# Changes to a minibinder against the macaque C6orf136 homolog

The target was the uncharacterized protein C6orf136 homolog from the rhesus macaque, Macaca mulatta, and the sequence used may represent one domain of it. Its binding site was a mostly helical surface rich in leucines and aromatic residues.

Target sequence: MEEHLSVMYERLRQELPKLFLQSHDYSLYSLDVEFINEILNIRTKGRTWYILSLTLCRFLAWNYFSQLRLEVLQLTRHPENWTLQARWRLVGLPVHLLFLRFYKRDKDELYRTYDAYSTFYLNSSGLICRHRLDKLMPSHSPPTPVKKLLVGALVALGLSEPEPNLNLCSKP

Starting minibinder, 64 residues: NDDDDEDAELERRIKAAWAKIKEKMEAIVDGDGSLREENMRELQYYAEQFLFLIYIAAIRAELQ

Modelled complex:
Amino acid sequence: MEEHLSVMYERLRQELPKLFLQSHDYSLYSLDVEFINEILNIRTKGRTWYILSLTLCRFLAWNYFSQLRLEVLQLTRHPENWTLQARWRLVGLPVHLLFLRFYKRDKDELYRTYDAYSTFYLNSSGLICRHRLDKLMPSHSPPTPVKKLLVGALVALGLSEPEPNLNLCSKP
Amino acid sequence: NDDDDEDAELERRIKAAWAKIKEKMEAIVDGDGSLREENMRELQYYAEQFLFLIYIAAIRAELQ
Repeated sequence: MEEHLSVMYERLRQELPKLFLQSHDYSLYSLDVEFINEILNIRTKGRTWYILSLTLCRFLAWNYFSQLRLEVLQLTRHPENWTLQARWRLVGLPVHLLFLRFYKRDKDELYRTYDAYSTFYLNSSGLICRHRLDKLMPSHSPPTPVKKLLVGALVALGLSEPEPNLNLCSKP
Repeated sequence: NDDDDEDAELERRIKAAWAKIKEKMEAIVDGDGSLREENMRELQYYAEQFLFLIYIAAIRAELQ
């Protein structure tokens, strides 16, 4: 008897590396899927919202970075809470750094890495009903003043309060 | 001072640009939910406006 987790594991193994390169297969998601972005403190419900959010993120990422790739570092199944957890790394060269620092011979120091952690929750039908995105802070996120200013600009947008407004603390 | 005023104006413009994106996304969701080409072109336009302002903010942060 095949478990929904094993089926979704194989699908995500194929789909996650393509997230910023090709259209994602959204048939893997329930119509009422929740997207909880802990990095930007955004919460949406509905598959159309999820598609629009990811499409926007892809557009912004591909235009902000001159070179961009995504590496899936780990994908694990967690039967105890019906989740799949992915650890991934976005590696990119911001366009403004390429322009402002064009004189540097060693461009490797201009690349930025952003590690993140995704938790995909399955429903009884084996579809993803919740995707939680968290920043993986400890060993993979070097502190940068530029990142802090960009986050500050996004907070000024009202996407998040200086203290997170997640609505998660009241849910079982 | 002039730098503080410029930062405040930049934040205001970024907020306004994001509000346009949200407004368009809400309109798409409240409609039939289809991703029609006209709606996606308008969304891209507002996303480009937002990206320009974020790019300015990133440049200012790098030059500090």

The binder began with two helices joined by a loop. Helix 1 lay against target Trp49, Leu52, Leu56, Ala156 and Leu157, while helix 2 ran from target Leu52 past Phe59 and Asn63 to Leu100 and Arg101.

All structures and effects were computed rather than measured, with each effect resting on a structure prediction model's score for the interface. Each step was made on the working design, meaning the best one so far, and compared with it.

## Tyr55Trp

Tyr55Trp in helix 2 was predicted to strengthen binding and entered the working design. The tyrosine had only grazed target Val95, whereas the tryptophan packed against target His96. Its larger ring system probably reached a surface that tyrosine had left uncovered.

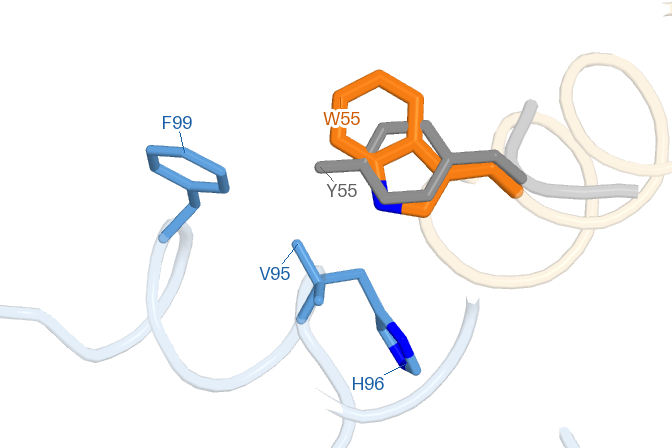
Tyr55Trp beside target Val95, His96 and Phe99, with the old side chain in gray, the new one in orange and target residues in blue. Throughout, dashed lines are the polar contacts of just the one model drawn; the text goes by what most predictions agree on, which may be fewer bonds.

## Lys15Phe/Met40Tyr

With Lys15Phe/Met40Tyr, computed binding went down, and the pair was dropped. In helix 1, Phe15 replaced a marginal lysine contact with packing against target Gly152, Ala153, Ala156, Leu157 and Lys171. In helix 2, however, Tyr40 gave up methionine's contact with target Leu52 and merely brushed Thr55. Binder Trp18 and Ile21 also left target Leu56, and binder Glu26 left target Trp49. These losses may have outweighed the new packing, but neither change was tested alone.

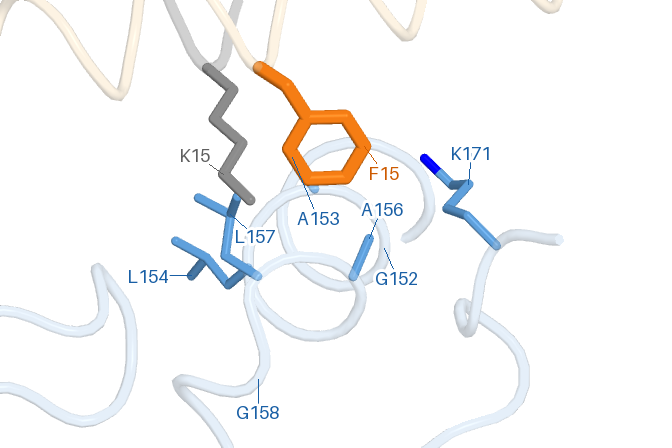
Lys15Phe with target Gly152, Ala153, Ala156, Leu157 and Lys171.

## Trp18Gln/Leu51Tyr

Predicted binding was far weaker with Trp18Gln/Leu51Tyr, so the working design stayed as it was. Trp18 in helix 1 had rested on target Leu56 and Leu159, and Leu51 in helix 2 on target Asn63 and Tyr64. The changed binder could not be placed reliably, leaving no new contacts to interpret. Trading a large aromatic ring for a polar amide among leucines was a plausible cause, although this step did not separate the two changes.

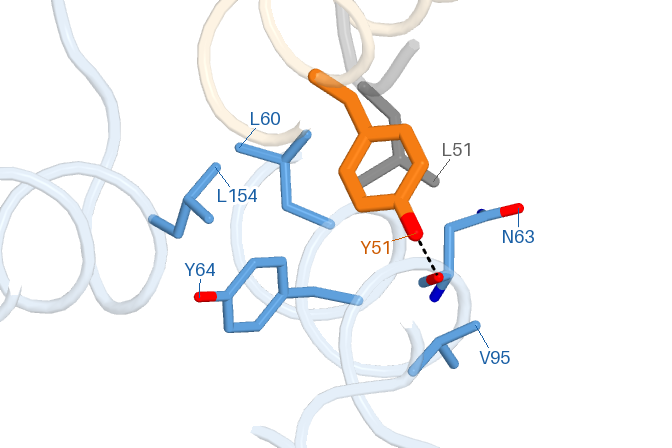
Leu51Tyr with target Leu60, Asn63, Tyr64, Val95 and Leu154.

## Ile59Val

Ile59Val in helix 2 was predicted to be harmless but offered no advantage, and it was not kept. Both side chains packed against target Leu100, suggesting that the smaller branched residue was enough for this contact. New contacts from helix 1, including a hydrogen bond between binder Trp18 and target Glu161, brought no net gain.

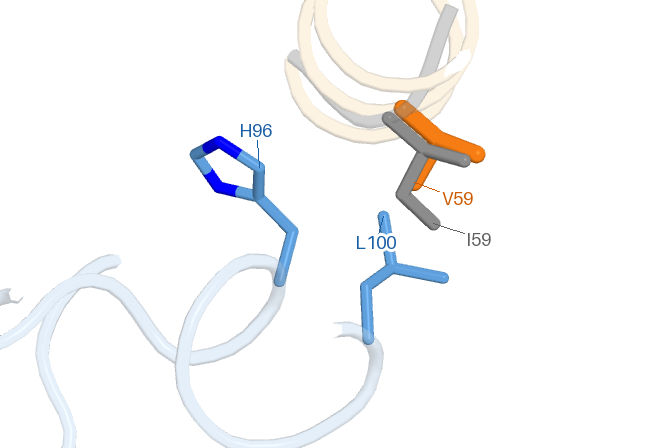
Ile59Val beside target His96 and Leu100.

## Ala57Arg

Ala57Arg in helix 2 was far inferior by the score and was discarded. The alanine had made only light contact with target Leu149, and with arginine there was no dependable model of the complex. A long, charged side chain may have been hard to accommodate beside that nonpolar surface.

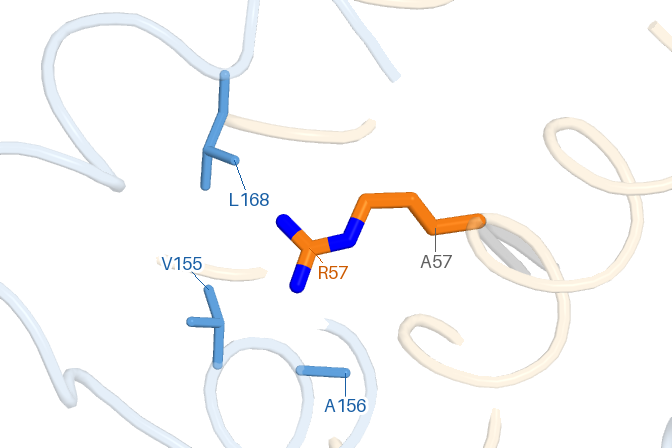
Ala57Arg, with the old binder laid onto the new pose, near target Val155, Ala156 and Leu168.

## Glu48Ser

Computed binding went up slightly with Glu48Ser, which was carried forward. The glutamate in helix 2 had lain against target Phe59, while serine scarcely reached it. Removing a charge from beside an aromatic ring might have helped, but the reduced contact did not itself explain the gain.

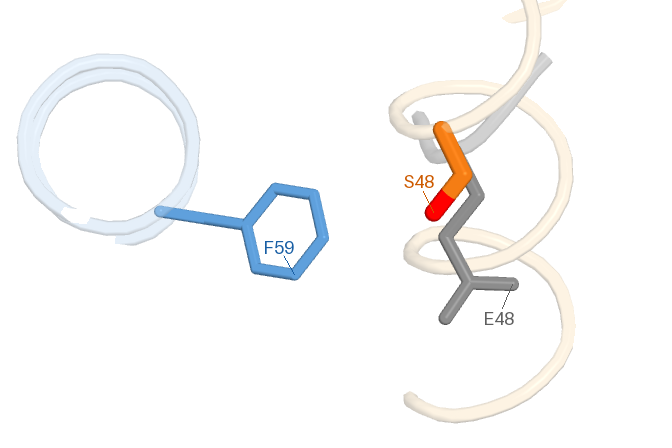
Glu48Ser beside target Phe59.

## Lys22Tyr/Leu51Tyr

Lys22Tyr/Leu51Tyr was slightly superior by the score, and both changes joined the working design. In helix 1, Lys22 had just skimmed target Glu161, whereas Tyr22 packed against target Trp49. In helix 2, Tyr51 lost leucine's contact with target Leu60 but stayed on Asn63 and Tyr64, adding a hydrogen bond to the Asn63 backbone. The pose also shifted, and binder Glu11 gained packing and a backbone hydrogen bond at target Ala153.

Tyrosine's ring and hydroxyl could have suited these two spots, but the gain could not be assigned to either one. The tolerance of Tyr51 here suggested that Trp18Gln had been the main liability in the earlier pair.

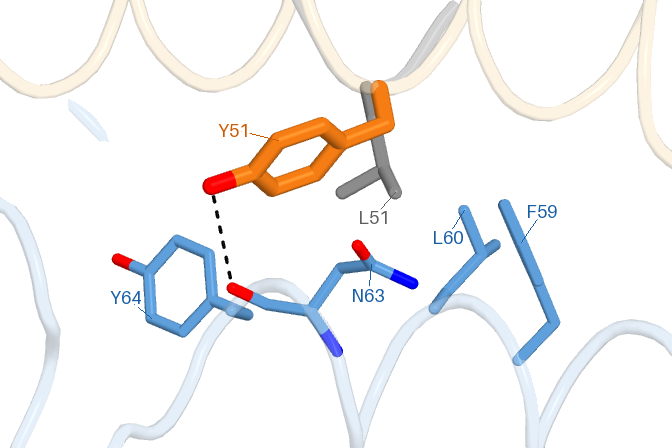
Leu51Tyr with target Phe59, Leu60, Asn63 and Tyr64.

## Ile54Leu

Ile54Leu in helix 2 left predicted binding about the same, and isoleucine was retained. It had lightly touched target Tyr64 and Leu150, and leucine was similarly loose against target Leu150 and Ala153. Binder Glu11 moved from target Ala153 to Ala156, losing its hydrogen bond, while binder Ile14 and Phe50 reached target Leu157. These exchanges apparently balanced out.

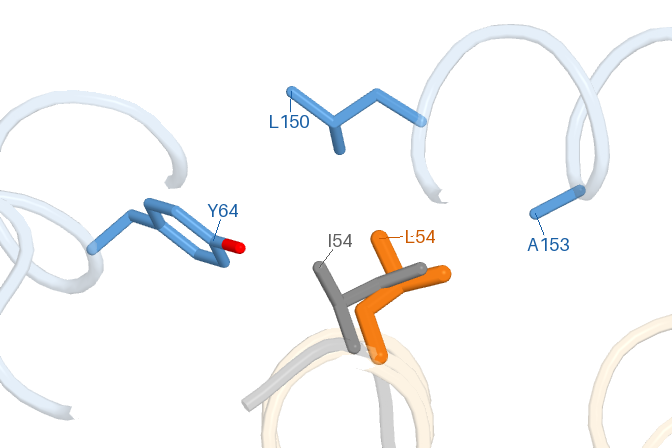
Ile54Leu near target Tyr64, Leu150 and Ala153.

## Trp55Ile

Trp55Ile was predicted to be slightly helpful and was adopted. This helix 2 position switched its packing from target His96 to Tyr64, and binder Leu63 lost contact with target Leu100. Since both tryptophan and isoleucine packed where the original tyrosine had hardly touched, a snug nonpolar contact seemed to matter more than size.

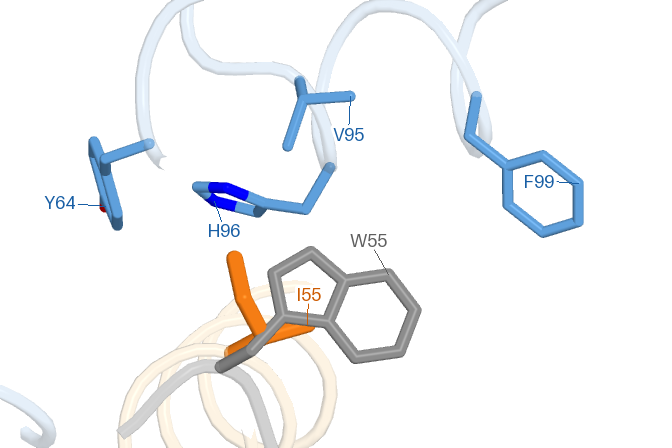
Trp55Ile with target Tyr64, Val95, His96 and Phe99.

## Leu35Asp

Leu35Asp in the loop was predicted to weaken binding and was rejected. Leucine had packed against target Leu52, but aspartate found no consistent partner. Binder Met40 also left target Leu52, while binder Gln44 and Lys15 left target Phe59 and Ala156, respectively. New contacts from binder Met25 and Phe50 did not compensate. A short, charged side chain probably could not maintain the hydrophobic cluster around target Leu52.

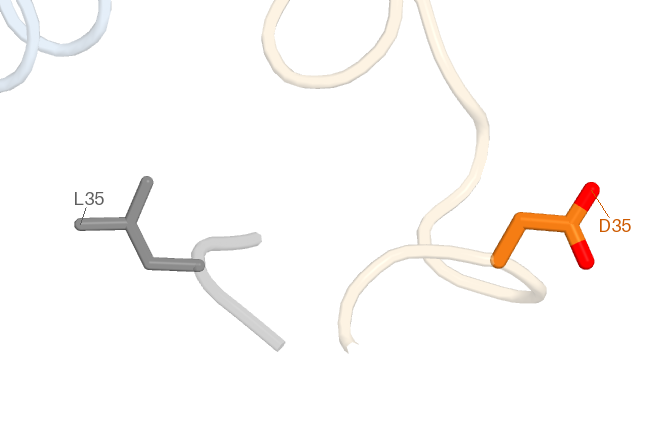
Leu35Asp, with the old binder laid onto the new pose and no target residue near enough to draw.

## Tyr22Leu

Predicted binding was slightly weaker with Tyr22Leu, so tyrosine stayed in helix 1. Leucine contacted target Leu168 instead of Trp49, and binder Ala61 lost target Pro145, although other contacts formed around target Ala153, Ala156 and Leu157. The result suggested a modest benefit from an aromatic ring against target Trp49, a contact that neither lysine nor leucine had supplied.

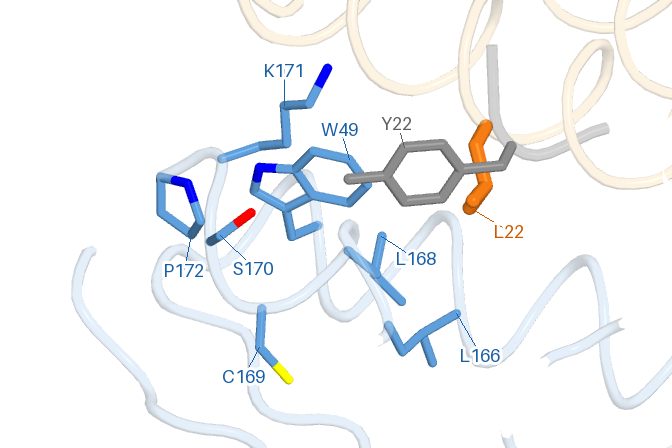
Tyr22Leu with target Trp49, Leu166 and Leu168 through Pro172.

## Ser48Glu/Tyr51Leu

Ser48Glu/Tyr51Leu, which restored two original residues in helix 2, left computed binding essentially level and was not adopted. Glu48 again packed against target Phe59, and Leu51 regained target Leu60 while giving up the hydrogen bond to Asn63. Elsewhere, a salt bridge formed between binder Asp4 and target Lys148, and the one between binder Glu62 and target Arg101 disappeared. Ser48 and Tyr51 thus seemed dispensable as a pair, though opposing effects could have cancelled.

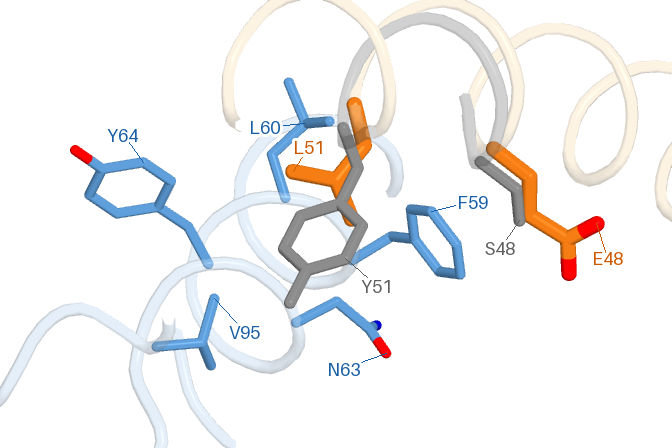
Ser48Glu/Tyr51Leu with target Phe59, Leu60, Asn63, Tyr64 and Val95.

## Glu26Gln

Glu26Gln in helix 1 was predicted to be harmful and was set aside. Both residues packed against target Trp49, so the local contact did not explain the result. Farther off, binder Lys15, Ile21 and Leu35 lost target Ala156, Leu56 and Leu52, respectively, while binder Glu11 and Ile14 reached target Leu157. Removing the charge may have altered how the helix sat.

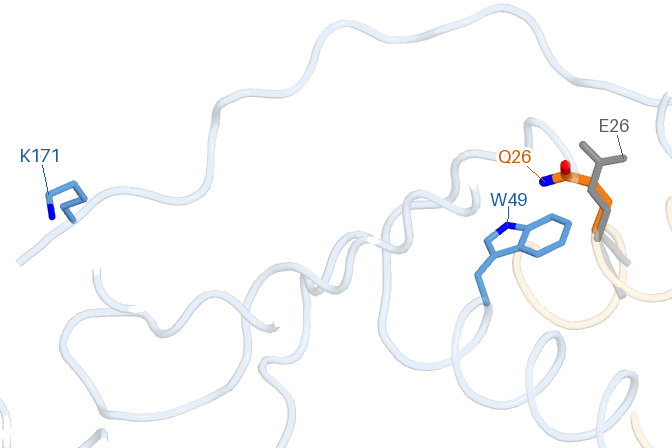
Glu26Gln near target Trp49 and Lys171.

## Glu62Asp

Computed binding went down with Glu62Asp, and glutamate was kept near the end of helix 2. Aspartate preserved the salt bridge to target Arg101 and the contact with Leu100, but no longer packed against Leu97 or Arg101. Binder Lys15 and Met40 also lost contacts, while others appeared along helix 1. Glutamate's extra methylene probably provided packing that charge alone could not replace.

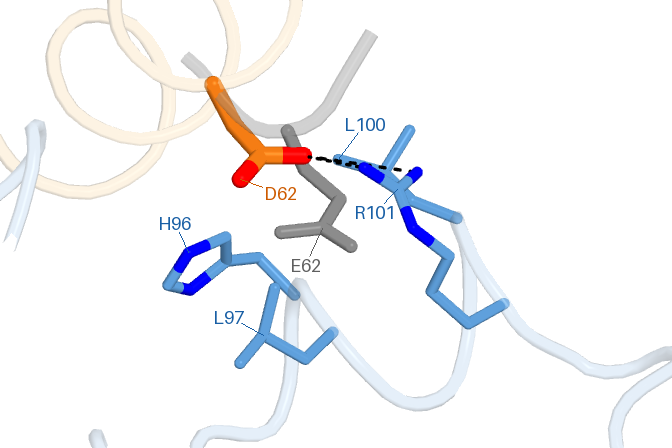
Glu62Asp with target His96, Leu97, Leu100 and Arg101.

## Lys22Tyr/Glu48Ser/Leu51Tyr/Tyr55Ile

The best design overall carried Lys22Tyr/Glu48Ser/Leu51Tyr/Tyr55Ile. It was far superior to the start by the score, and its interface was predicted with confidence.

Final sequence: NDDDDEDAELERRIKAAWAKIYEKMEAIVDGDGSLREENMRELQYYASQFYFLIIIAAIRAELQ

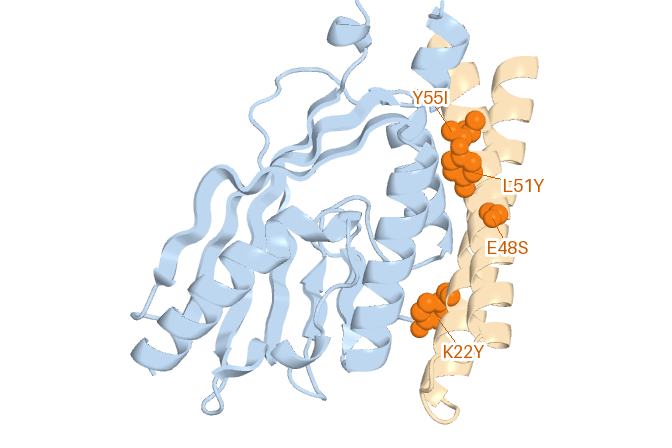
The whole final complex, with the target in pale blue, the binder in pale orange and side chains that differ from the start as orange spheres.

## What this target wanted from a binder

The predictions favored nonpolar coverage of target Trp49, Leu52 and Leu56, supplied by binder Trp18, Ile21, Tyr22, Met25, Ile28, Val29, Leu35 and Met40. Single changes supported leucine at binder position 35, glutamate at 26 and, more mildly, an aromatic ring at 22. The evidence for Trp18 and Met40 came only from paired changes.

Along helix 2, the predictions favored a well-packed hydrophobic residue at 55, alanine over arginine at 57, and glutamate at 62 for both packing and a salt bridge to target Arg101. Similar aliphatic residues were interchangeable at binder positions 54 and 59, and any preference at 48 and 51 was weak.

The changes to avoid, by these predictions, were adding charge at 35 or 57, neutralizing Glu26, shortening Glu62 and probably making position 18 polar. Extra contacts elsewhere did not rescue predicted binding in any step that lost packing on target Leu52.